# Substitutions in an antibody Fv designed against a catechol 2,3-dioxygenase-like enzyme

The target is a catechol 2,3-dioxygenase-like lactoylglutathione lyase family enzyme from Chitinibacteraceae.

Target sequence: MTWTFDHVSLNASGQQEIARFFGDVLGWQPGYRPDFGFDGQWLYNGEQAAVHLLARPGTTPHVTFAHLAFRTDEAAEAVIERVRDSGYRWQAGRHPDKPAAQIFVELPGGVVLELEAPLTTPTGSPNEPTK

Starting Fv: VH: QVQLVQSGAEVKKPGASVKVSCKASGYTYTDYYMHWVRQAPGQGLEWMGTIYYYDGKTNYAQKFQGRVSMTRDTSTSTVYMELSSLRYEDTAVYYCARRENLKGVPPTMSSNFVFEYWGQGTLVTVSS VL: QSVLTQPASVSGSPGQSITISCTGTSSDIGKYGYVSWYQQHPGKAPKLMIYEDFFRASGVSSRFSGSKSGNTASLTISGLQAEDEADYYCFSLLSKKSGVFGGGTKLTVL

Here is the predicted structure of the unmutated complex.
Amino acid sequence: MTWTFDHVSLNASGQQEIARFFGDVLGWQPGYRPDFGFDGQWLYNGEQAAVHLLARPGTTPHVTFAHLAFRTDEAAEAVIERVRDSGYRWQAGRHPDKPAAQIFVELPGGVVLELEAPLTTPTGSPNEPTK
Amino acid sequence: QVQLVQSGAEVKKPGASVKVSCKASGYTYTDYYMHWVRQAPGQGLEWMGTIYYYDGKTNYAQKFQGRVSMTRDTSTSTVYMELSSLRYEDTAVYYCARRENLKGVPPTMSSNFVFEYWGQGTLVTVSS
Amino acid sequence: QSVLTQPASVSGSPGQSITISCTGTSSDIGKYGYVSWYQQHPGKAPKLMIYEDFFRASGVSSRFSGSKSGNTASLTISGLQAEDEADYYCFSLLSKKSGVFGGGTKLTVL
Repeated sequence: MTWTFDHVSLNASGQQEIARFFGDVLGWQPGYRPDFGFDGQWLYNGEQAAVHLLARPGTTPHVTFAHLAFRTDEAAEAVIERVRDSGYRWQAGRHPDKPAAQIFVELPGGVVLELEAPLTTPTGSPNEPTK
Repeated sequence: QVQLVQSGAEVKKPGASVKVSCKASGYTYTDYYMHWVRQAPGQGLEWMGTIYYYDGKTNYAQKFQGRVSMTRDTSTSTVYMELSSLRYEDTAVYYCARRENLKGVPPTMSSNFVFEYWGQGTLVTVSS
Repeated sequence: QSVLTQPASVSGSPGQSITISCTGTSSDIGKYGYVSWYQQHPGKAPKLMIYEDFFRASGVSSRFSGSKSGNTASLTISGLQAEDEADYYCFSLLSKKSGVFGGGTKLTVL
């Protein structure tokens, strides 16, 4: 199965100043961002939203790592099965704009990965019963 | 793992107020919503409202608007729900409930309105 | 007024599959519909089974599955067992700031 790097997410308070740094130094400007129900900015390298700022409370500029994100065309239920079998902590969520799952996995040491995969079964659970 | 421990059972007269506490332990991550859910004897679950622990902002179900107040004390990791002008029909078990999201997961409303961890419940009896 | 309608009761025999429905309107399940399902045994706090329509909570048997079509969410329990006898509630967001439980369904295993 093929996986593609999608983006890096950063937690940011005082995010206007942080976004300005990416614009001034890298040329990456804010652009389109789906409505997730929380504040943030997507910073674009050309047509790619390469950095996602997740708004944190507070006005003082402060940035920490949130997660790395990858995407695949493999069915979300197959990905979830392998993630469950890993034994690591994980949670899934529905993508707001398309029929896809966002699967978050915490690796030893606290690094979180986002794995985006399509929901190919629109009427059922992405998880299959086990015998 | 998050544990939610609530204050003990209370007996109140009609017209009084009650304040139930819910103390969180385990993880001390402060970017979460604490919800309050009640259940009258023999009845279903009823969502009362939520408080965002970080800044103390609240959202209440319309039914309880004007009678419910939710607060938090960051020094003790405790959330409170106060219900005033008590009536006999307020007799119920009151639960606190929340989600423990992985660090680094976006704080969506869909992820925060999932009741993964529940307190043990607090029986409030309203009687003469 | 938004209301999530569940059947008051359902029953099944051990080994059967059953489905519990949760029906709202286009202004709740159809618009903000992130549905979760909770199991409650007598005298106990509810337990999360399914979240965001489809995903099983940690430690929940694969016999439980969630689905959603239009304004109706469904919880399906396959291979019914005696311990599945409980009350079941759906919950859905009404808006970005509020939500509501369904009325609950009593499952009896005969």

The site lies largely along strands. VH CDR-H3 reaches the target's Phe38, Leu54, His67, Gln91 and Phe104, while VL CDR-L2 covers the stretch from Ala92 to Arg94 and the helical Ile80. Binder residues are marked VH or VL and numbered sequentially along each chain; unmarked residues belong to the target.

Every structure and binding verdict here comes from computation, with nothing measured. Each mutant is compared with the parent sequence, the best design up to that point.

## VH Gly104Ala/Met109Pro

Against the parent sequence, VH Gly104Ala/Met109Pro is predicted to bind about equally well. VH Ala104 keeps the backbone hydrogen bond to His67 and adds contact with Ala66 and Val112. VH Pro109 rests against Gly37, which methionine only grazes, and VL Lys96 joins it. The extra contacts bring no net gain, so the parent stays.

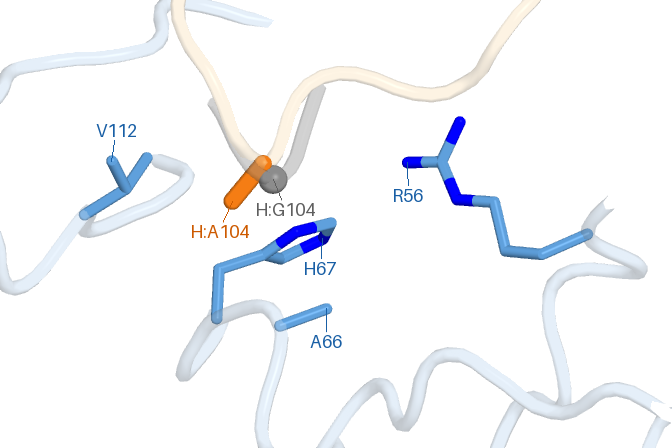
VH Gly104Ala with target Ala66, His67 and Val112, showing the old side chain in gray, the new in orange and target residues in blue. Throughout, dashed lines are the polar contacts of just the one model drawn; the discussion ignores those that don't recur across predictions.

## VL Glu52Gln

Following VL Glu52Gln, predicted binding is weaker. Both side chains touch Gly93 and hydrogen-bond to the Arg94 backbone, so the contacts do not explain the drop. Glutamine is similar in shape but neutral, suggesting that negative charge helps beside Arg94.

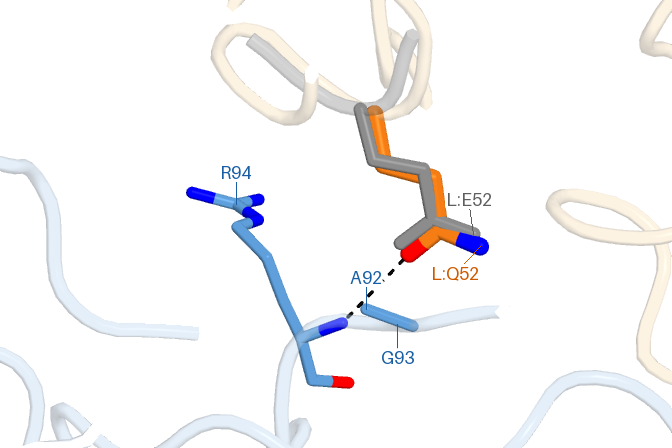
VL Glu52Gln with target Ala92, Gly93 and Arg94.

## VH Pro106Leu/VL Phe54His

Next is VH Pro106Leu/VL Phe54His, which badly hurts modelled binding. VH Leu106 keeps Phe38 and Leu54 but loses the proline's contacts with His67 and Phe104. VL His54 touches Thr121, whereas phenylalanine lies against Arg94 and Leu119. The Fv repositions, and VH Val105 and VH Pro107 lose Gln91 and Phe38 respectively. Either substitution could be responsible.

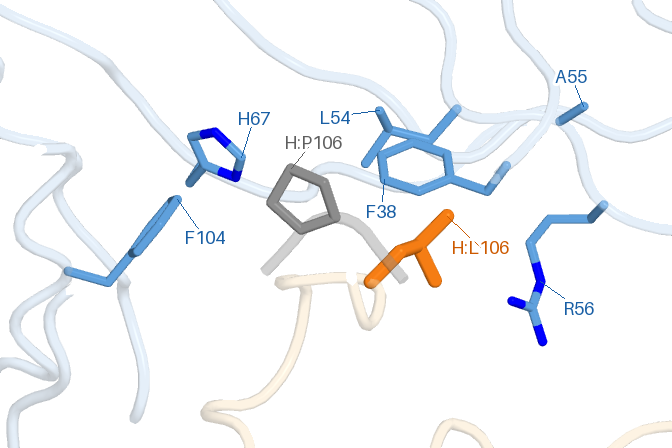
VH Pro106Leu with target Phe38, Leu54, His67 and Phe104.

## VH Gly104Met/Pro106Leu

Predicted binding with VH Gly104Met/Pro106Leu worsens sharply. VH Met104 reaches Ala66 but gives up the backbone bond to His67. VH Leu106 again loses His67 and Phe104, the Fv moves, and the same neighbouring contacts disappear. The recurrence suggests that the compact proline ring holds the loop in shape, though neither mutant isolates it.

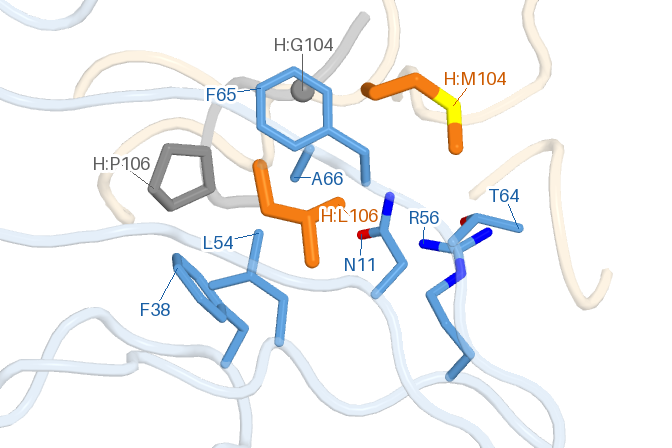
VH Gly104Met/Pro106Leu with target Phe38, Leu54 and Ala66.

## VL Phe55Pro

Compared with the parent sequence, VL Phe55Pro is computed to bind far worse. The aromatic ring spans Ile80, Ala92, Gly93, Arg94 and Ala101, while proline reaches only Ala92. This probably leaves a largely nonpolar patch uncovered, and proline may also distort CDR-L2.

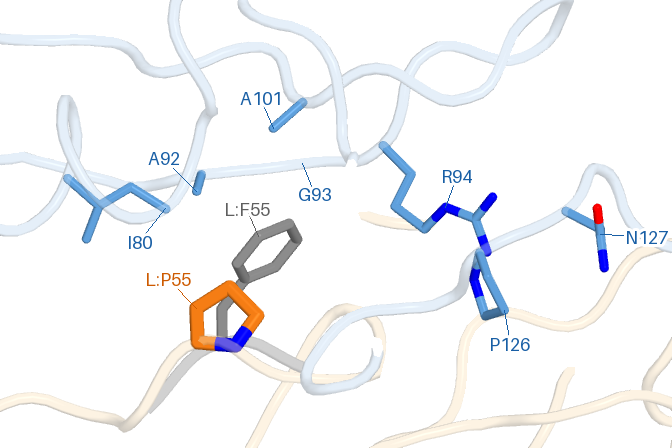
VL Phe55Pro with target Ile80, Ala92, Arg94 and Ala101.

## VH Met109Pro

With VH Met109Pro alone, the Fv is predicted to bind more strongly. As before, a glancing approach to Gly37 becomes close contact, and VL Lys96 also meets Gly37. Proline may stiffen the loop where it passes this exposed stretch of backbone. By inference, VH Gly104Ala cancels the benefit in the first mutant. VH Met109Pro enters the parent sequence.

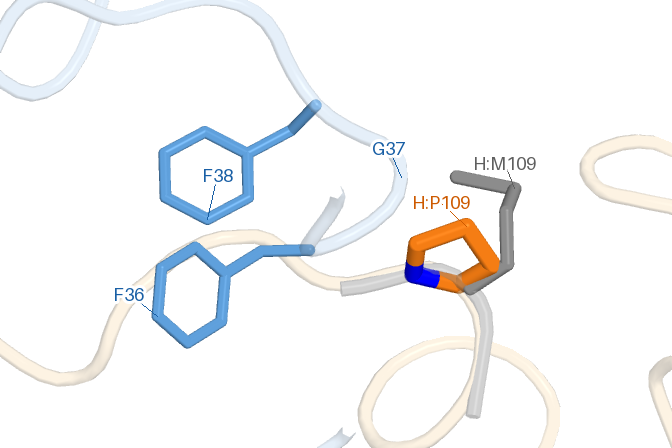
VH Met109Pro with target Phe36, Gly37 and Phe38.

## VH Leu102His/VL Lys96His

Consider VH Leu102His/VL Lys96His: modelled binding hardly changes. VH Leu102 lies against Arg89, Trp90, Gln91, Phe104 and Glu106, with a backbone bond to Gln91. Histidine instead hydrogen-bonds to Glu106 and touches Val112. VL His96 keeps Gly37 but loses the lysine's salt bridge to Asp35. Gains and losses may balance, and neither substitution is kept.

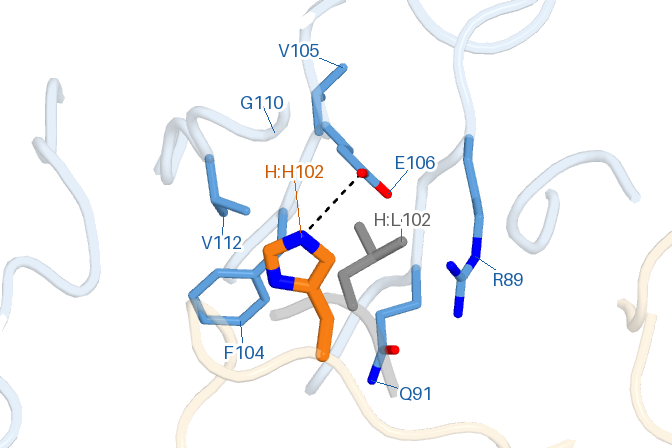
VH Leu102His with target Gln91, Glu106 and Val112.

## VH Leu102Val/VL Glu52Pro

Expected binding with VH Leu102Val/VL Glu52Pro falls steeply. The shorter VH Val102 retains only Glu106 and has no polar side chain to offer it. VL Pro52 lets go of Gly93 and Arg94. The Fv shifts, breaking hydrogen bonds from VH Asn101 to Gln91, VL Gly33 to Arg94 and VL Tyr51 to Ala92. Both chains lose contacts, so the cause cannot be narrowed to one substitution.

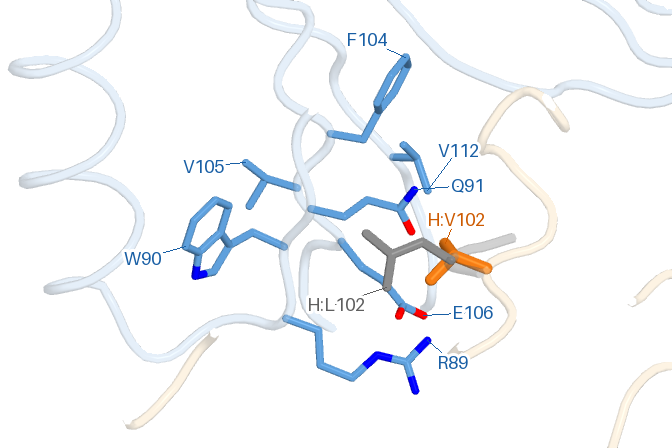
VH Leu102Val with target Arg89, Trp90, Gln91 and Glu106.

## VH Tyr54Ser/VL Tyr51Gly

Set against the parent sequence, VH Tyr54Ser/VL Tyr51Gly has poorer predicted binding. VH Ser54 only brushes Arg56, where tyrosine leans on Pro57. In the framework, VL Gly51 loses the tyrosine's contact with Ala92 and the hydrogen bond to its backbone. The small replacements appear unable to reach these partners, though their separate costs are unknown.

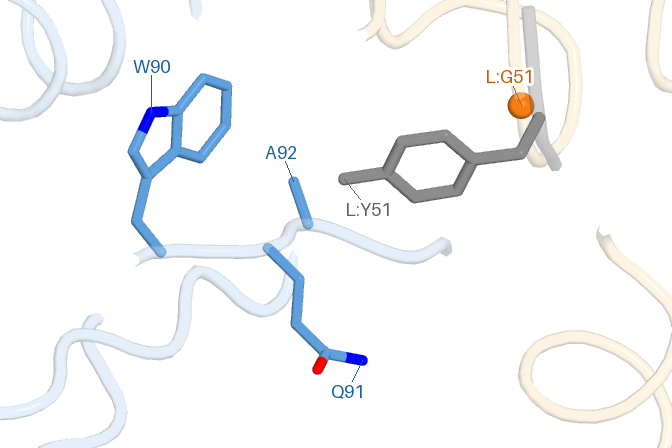
VL Tyr51Gly with target Trp90, Gln91 and Ala92.

## VH Tyr52Trp/VL Phe55Tyr

After VH Tyr52Trp/VL Phe55Tyr, the Fv is expected to bind more weakly. VH Trp52 loses a marginal contact with Pro57. VL Tyr55 keeps Ile80, Ala92 and Gly93, trades Ala101 for Arg94, and hydrogen-bonds to the Gly93 backbone, while VL Gly33 loses its bond to Arg94. Burying a hydroxyl may cost more than its bond returns, or the bulkier tryptophan may be at fault.

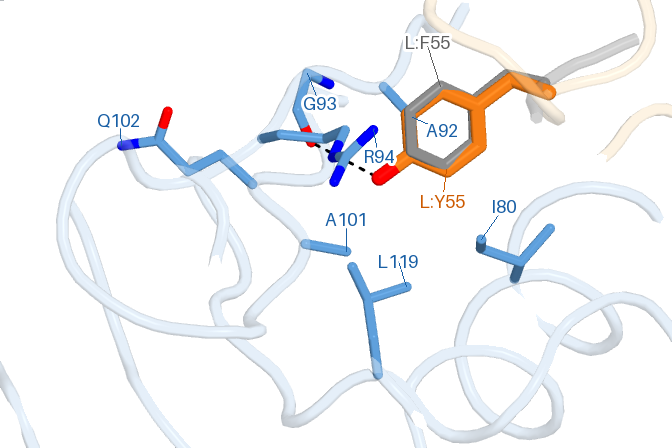
VL Phe55Tyr with target Ile80, Gly93, Arg94 and Ala101.

## VH Val105Gly/VL Tyr34Glu

Now VH Val105Gly/VL Tyr34Glu, which greatly harms predicted binding. VH Gly105 exchanges the valine's contacts with Gln91 and Phe104 for a backbone bond to Arg56. VL Glu34 forms a salt bridge with Arg94 in place of aromatic contact. VH Leu102 also loses Trp90, and VH Pro106 loses Leu54. The new polar bonds seem a poor exchange for nonpolar contact, and glycine may loosen the loop.

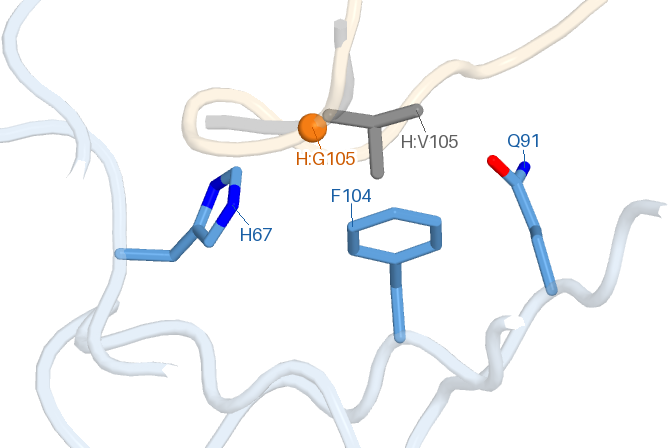
VH Val105Gly with target His67, Gln91 and Phe104.

## VH Asp31Tyr/Lys103Met

Modelled binding with VH Asp31Tyr/Lys103Met declines. In CDR-H1, VH Asp31 forms a salt bridge with Arg56, whereas tyrosine finds no lasting partner. VH position 103 moves from grazing Val112 to grazing Asn11 and Arg56. The lost charge pair is the likelier cause, although it is not tested alone.

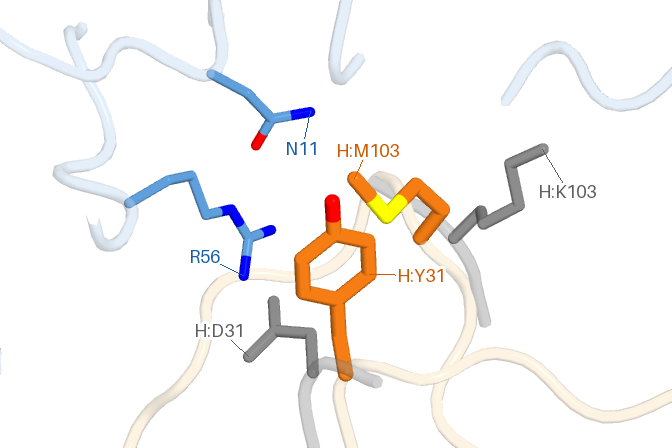
VH Asp31Tyr/Lys103Met with target Asn11 and Arg56.

## VH Leu102Asn/Phe115Met

Relative to the parent sequence, VH Leu102Asn/Phe115Met is predicted to bind better. VH Asn102 gives up the leucine's broad contact, hydrogen-bonds to Glu106 and the Gly110 backbone, and touches Val112. VH Arg99 and VH Glu100 move in on Gln91 and Arg89, while VH Asn101 and VL Gly33 lose their hydrogen bonds.

A small amide plausibly suits this polar spot. VH position 115 has no stable target contact with either side chain, but an indirect effect remains possible. Both substitutions are carried forward.

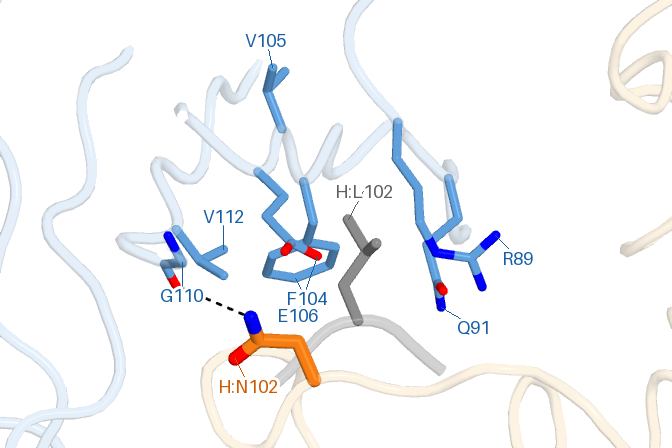
VH Leu102Asn with target Glu106, Gly110 and Val112.

## VH Glu100Trp/Lys103Arg

Following VH Glu100Trp/Lys103Arg, computed binding is about as strong as before. VH Trp100 spreads over Arg89, Trp90, Gln91 and Glu106 but loses the backbone bond to Arg89. VH Arg103 keeps backbone bonds to Asn11 and Arg56 and now lies against Arg56, bringing like charges together. Repulsion may offset the added surface. The parent is unchanged.

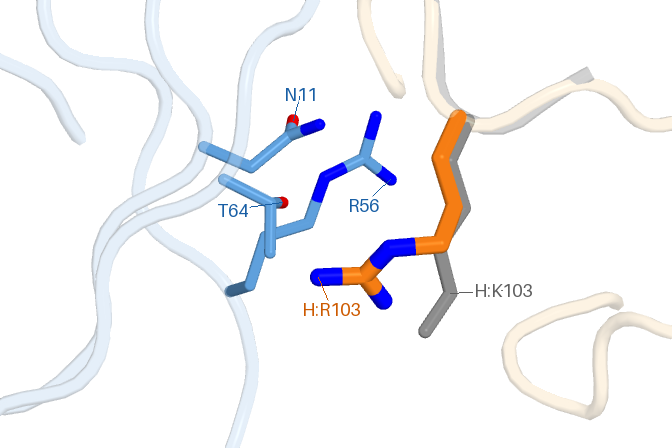
VH Lys103Arg with target Asn11, Arg56 and Thr64.

## VH Asn101Gly/VL Ala57Asn

Turning to VH Asn101Gly/VL Ala57Asn, the pair helps predicted binding. VH Asn101 only skims Arg89, and neither new residue holds a target contact. Elsewhere, VH Tyr29 gains Glu106, VH Asn102 loses Val112, and VH Glu100 drops its backbone bond to Arg89 and nears the like-charged Glu106. These changes do not clearly explain the gain; glycine may let CDR-H3 settle differently. Both substitutions are kept.

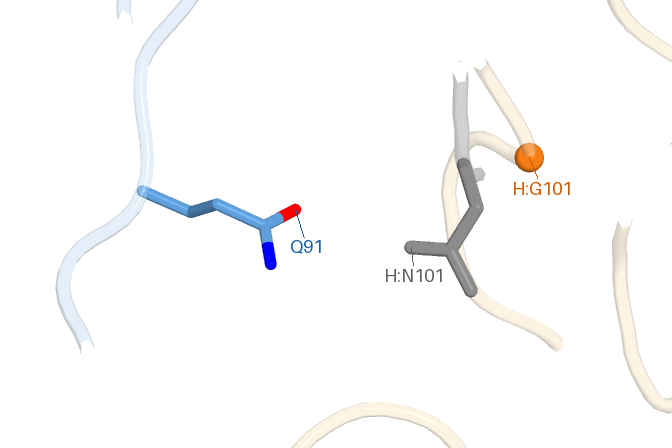
VH Asn101Gly with target Gln91.

## The resulting Fv

The best design overall carries VH Asn101Gly/Leu102Asn/Met109Pro/Phe115Met and VL Ala57Asn. It is predicted to bind far better than the starting Fv, with a confidently modelled interface.

Final Fv: VH: QVQLVQSGAEVKKPGASVKVSCKASGYTYTDYYMHWVRQAPGQGLEWMGTIYYYDGKTNYAQKFQGRVSMTRDTSTSTVYMELSSLRYEDTAVYYCARREGNKGVPPTPSSNFVMEYWGQGTLVTVSS VL: QSVLTQPASVSGSPGQSITISCTGTSSDIGKYGYVSWYQQHPGKAPKLMIYEDFFRNSGVSSRFSGSKSGNTASLTISGLQAEDEADYYCFSLLSKKSGVFGGGTKLTVL

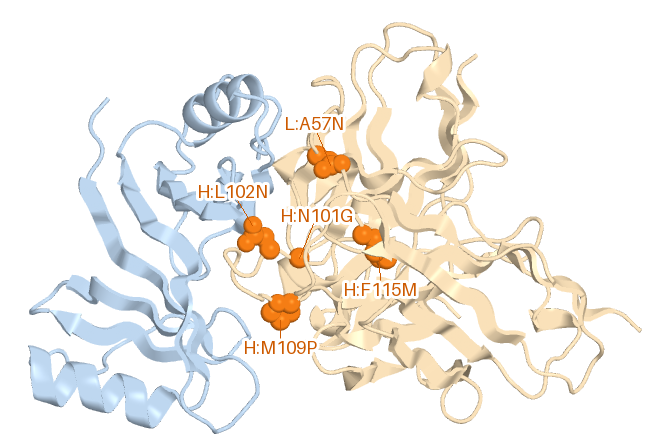
The whole final complex, with the target pale blue, the binder pale orange and side chains that differ from the start as orange spheres.

## What the predictions favor

In CDR-H3, the predictions favor a compact, largely nonpolar tip: VH Gly104 bonded to His67, VH Val105 against Gln91 and Phe104, and VH Pro106 among Phe38, Leu54, His67 and Phe104. VH Pro109 beside Gly37 is the only gain traced to a single substitution. Near Glu106 and Gly110, a hydrogen-bond donor such as VH Asn102 appears suitable, preceded by a flexible VH Gly101.

Around Ala92 to Arg94, the models favor aromatic rings and negative charge. The clearest evidence is for VL Phe55 and VL Glu52, with VL Tyr34, VL Tyr51 and VL Phe54 supported only by paired substitutions. The same caution applies to VH Asp31 opposite Arg56 and VH Tyr54 against Pro57.

The changes to avoid are enlarging VH positions 104 or 106, shrinking the contacting aromatics or VH Val105, placing proline at VL positions 52 or 55, and neutralizing VL Glu52 or VH Asp31. An added hydrogen bond or salt bridge does not by itself ensure better predicted binding.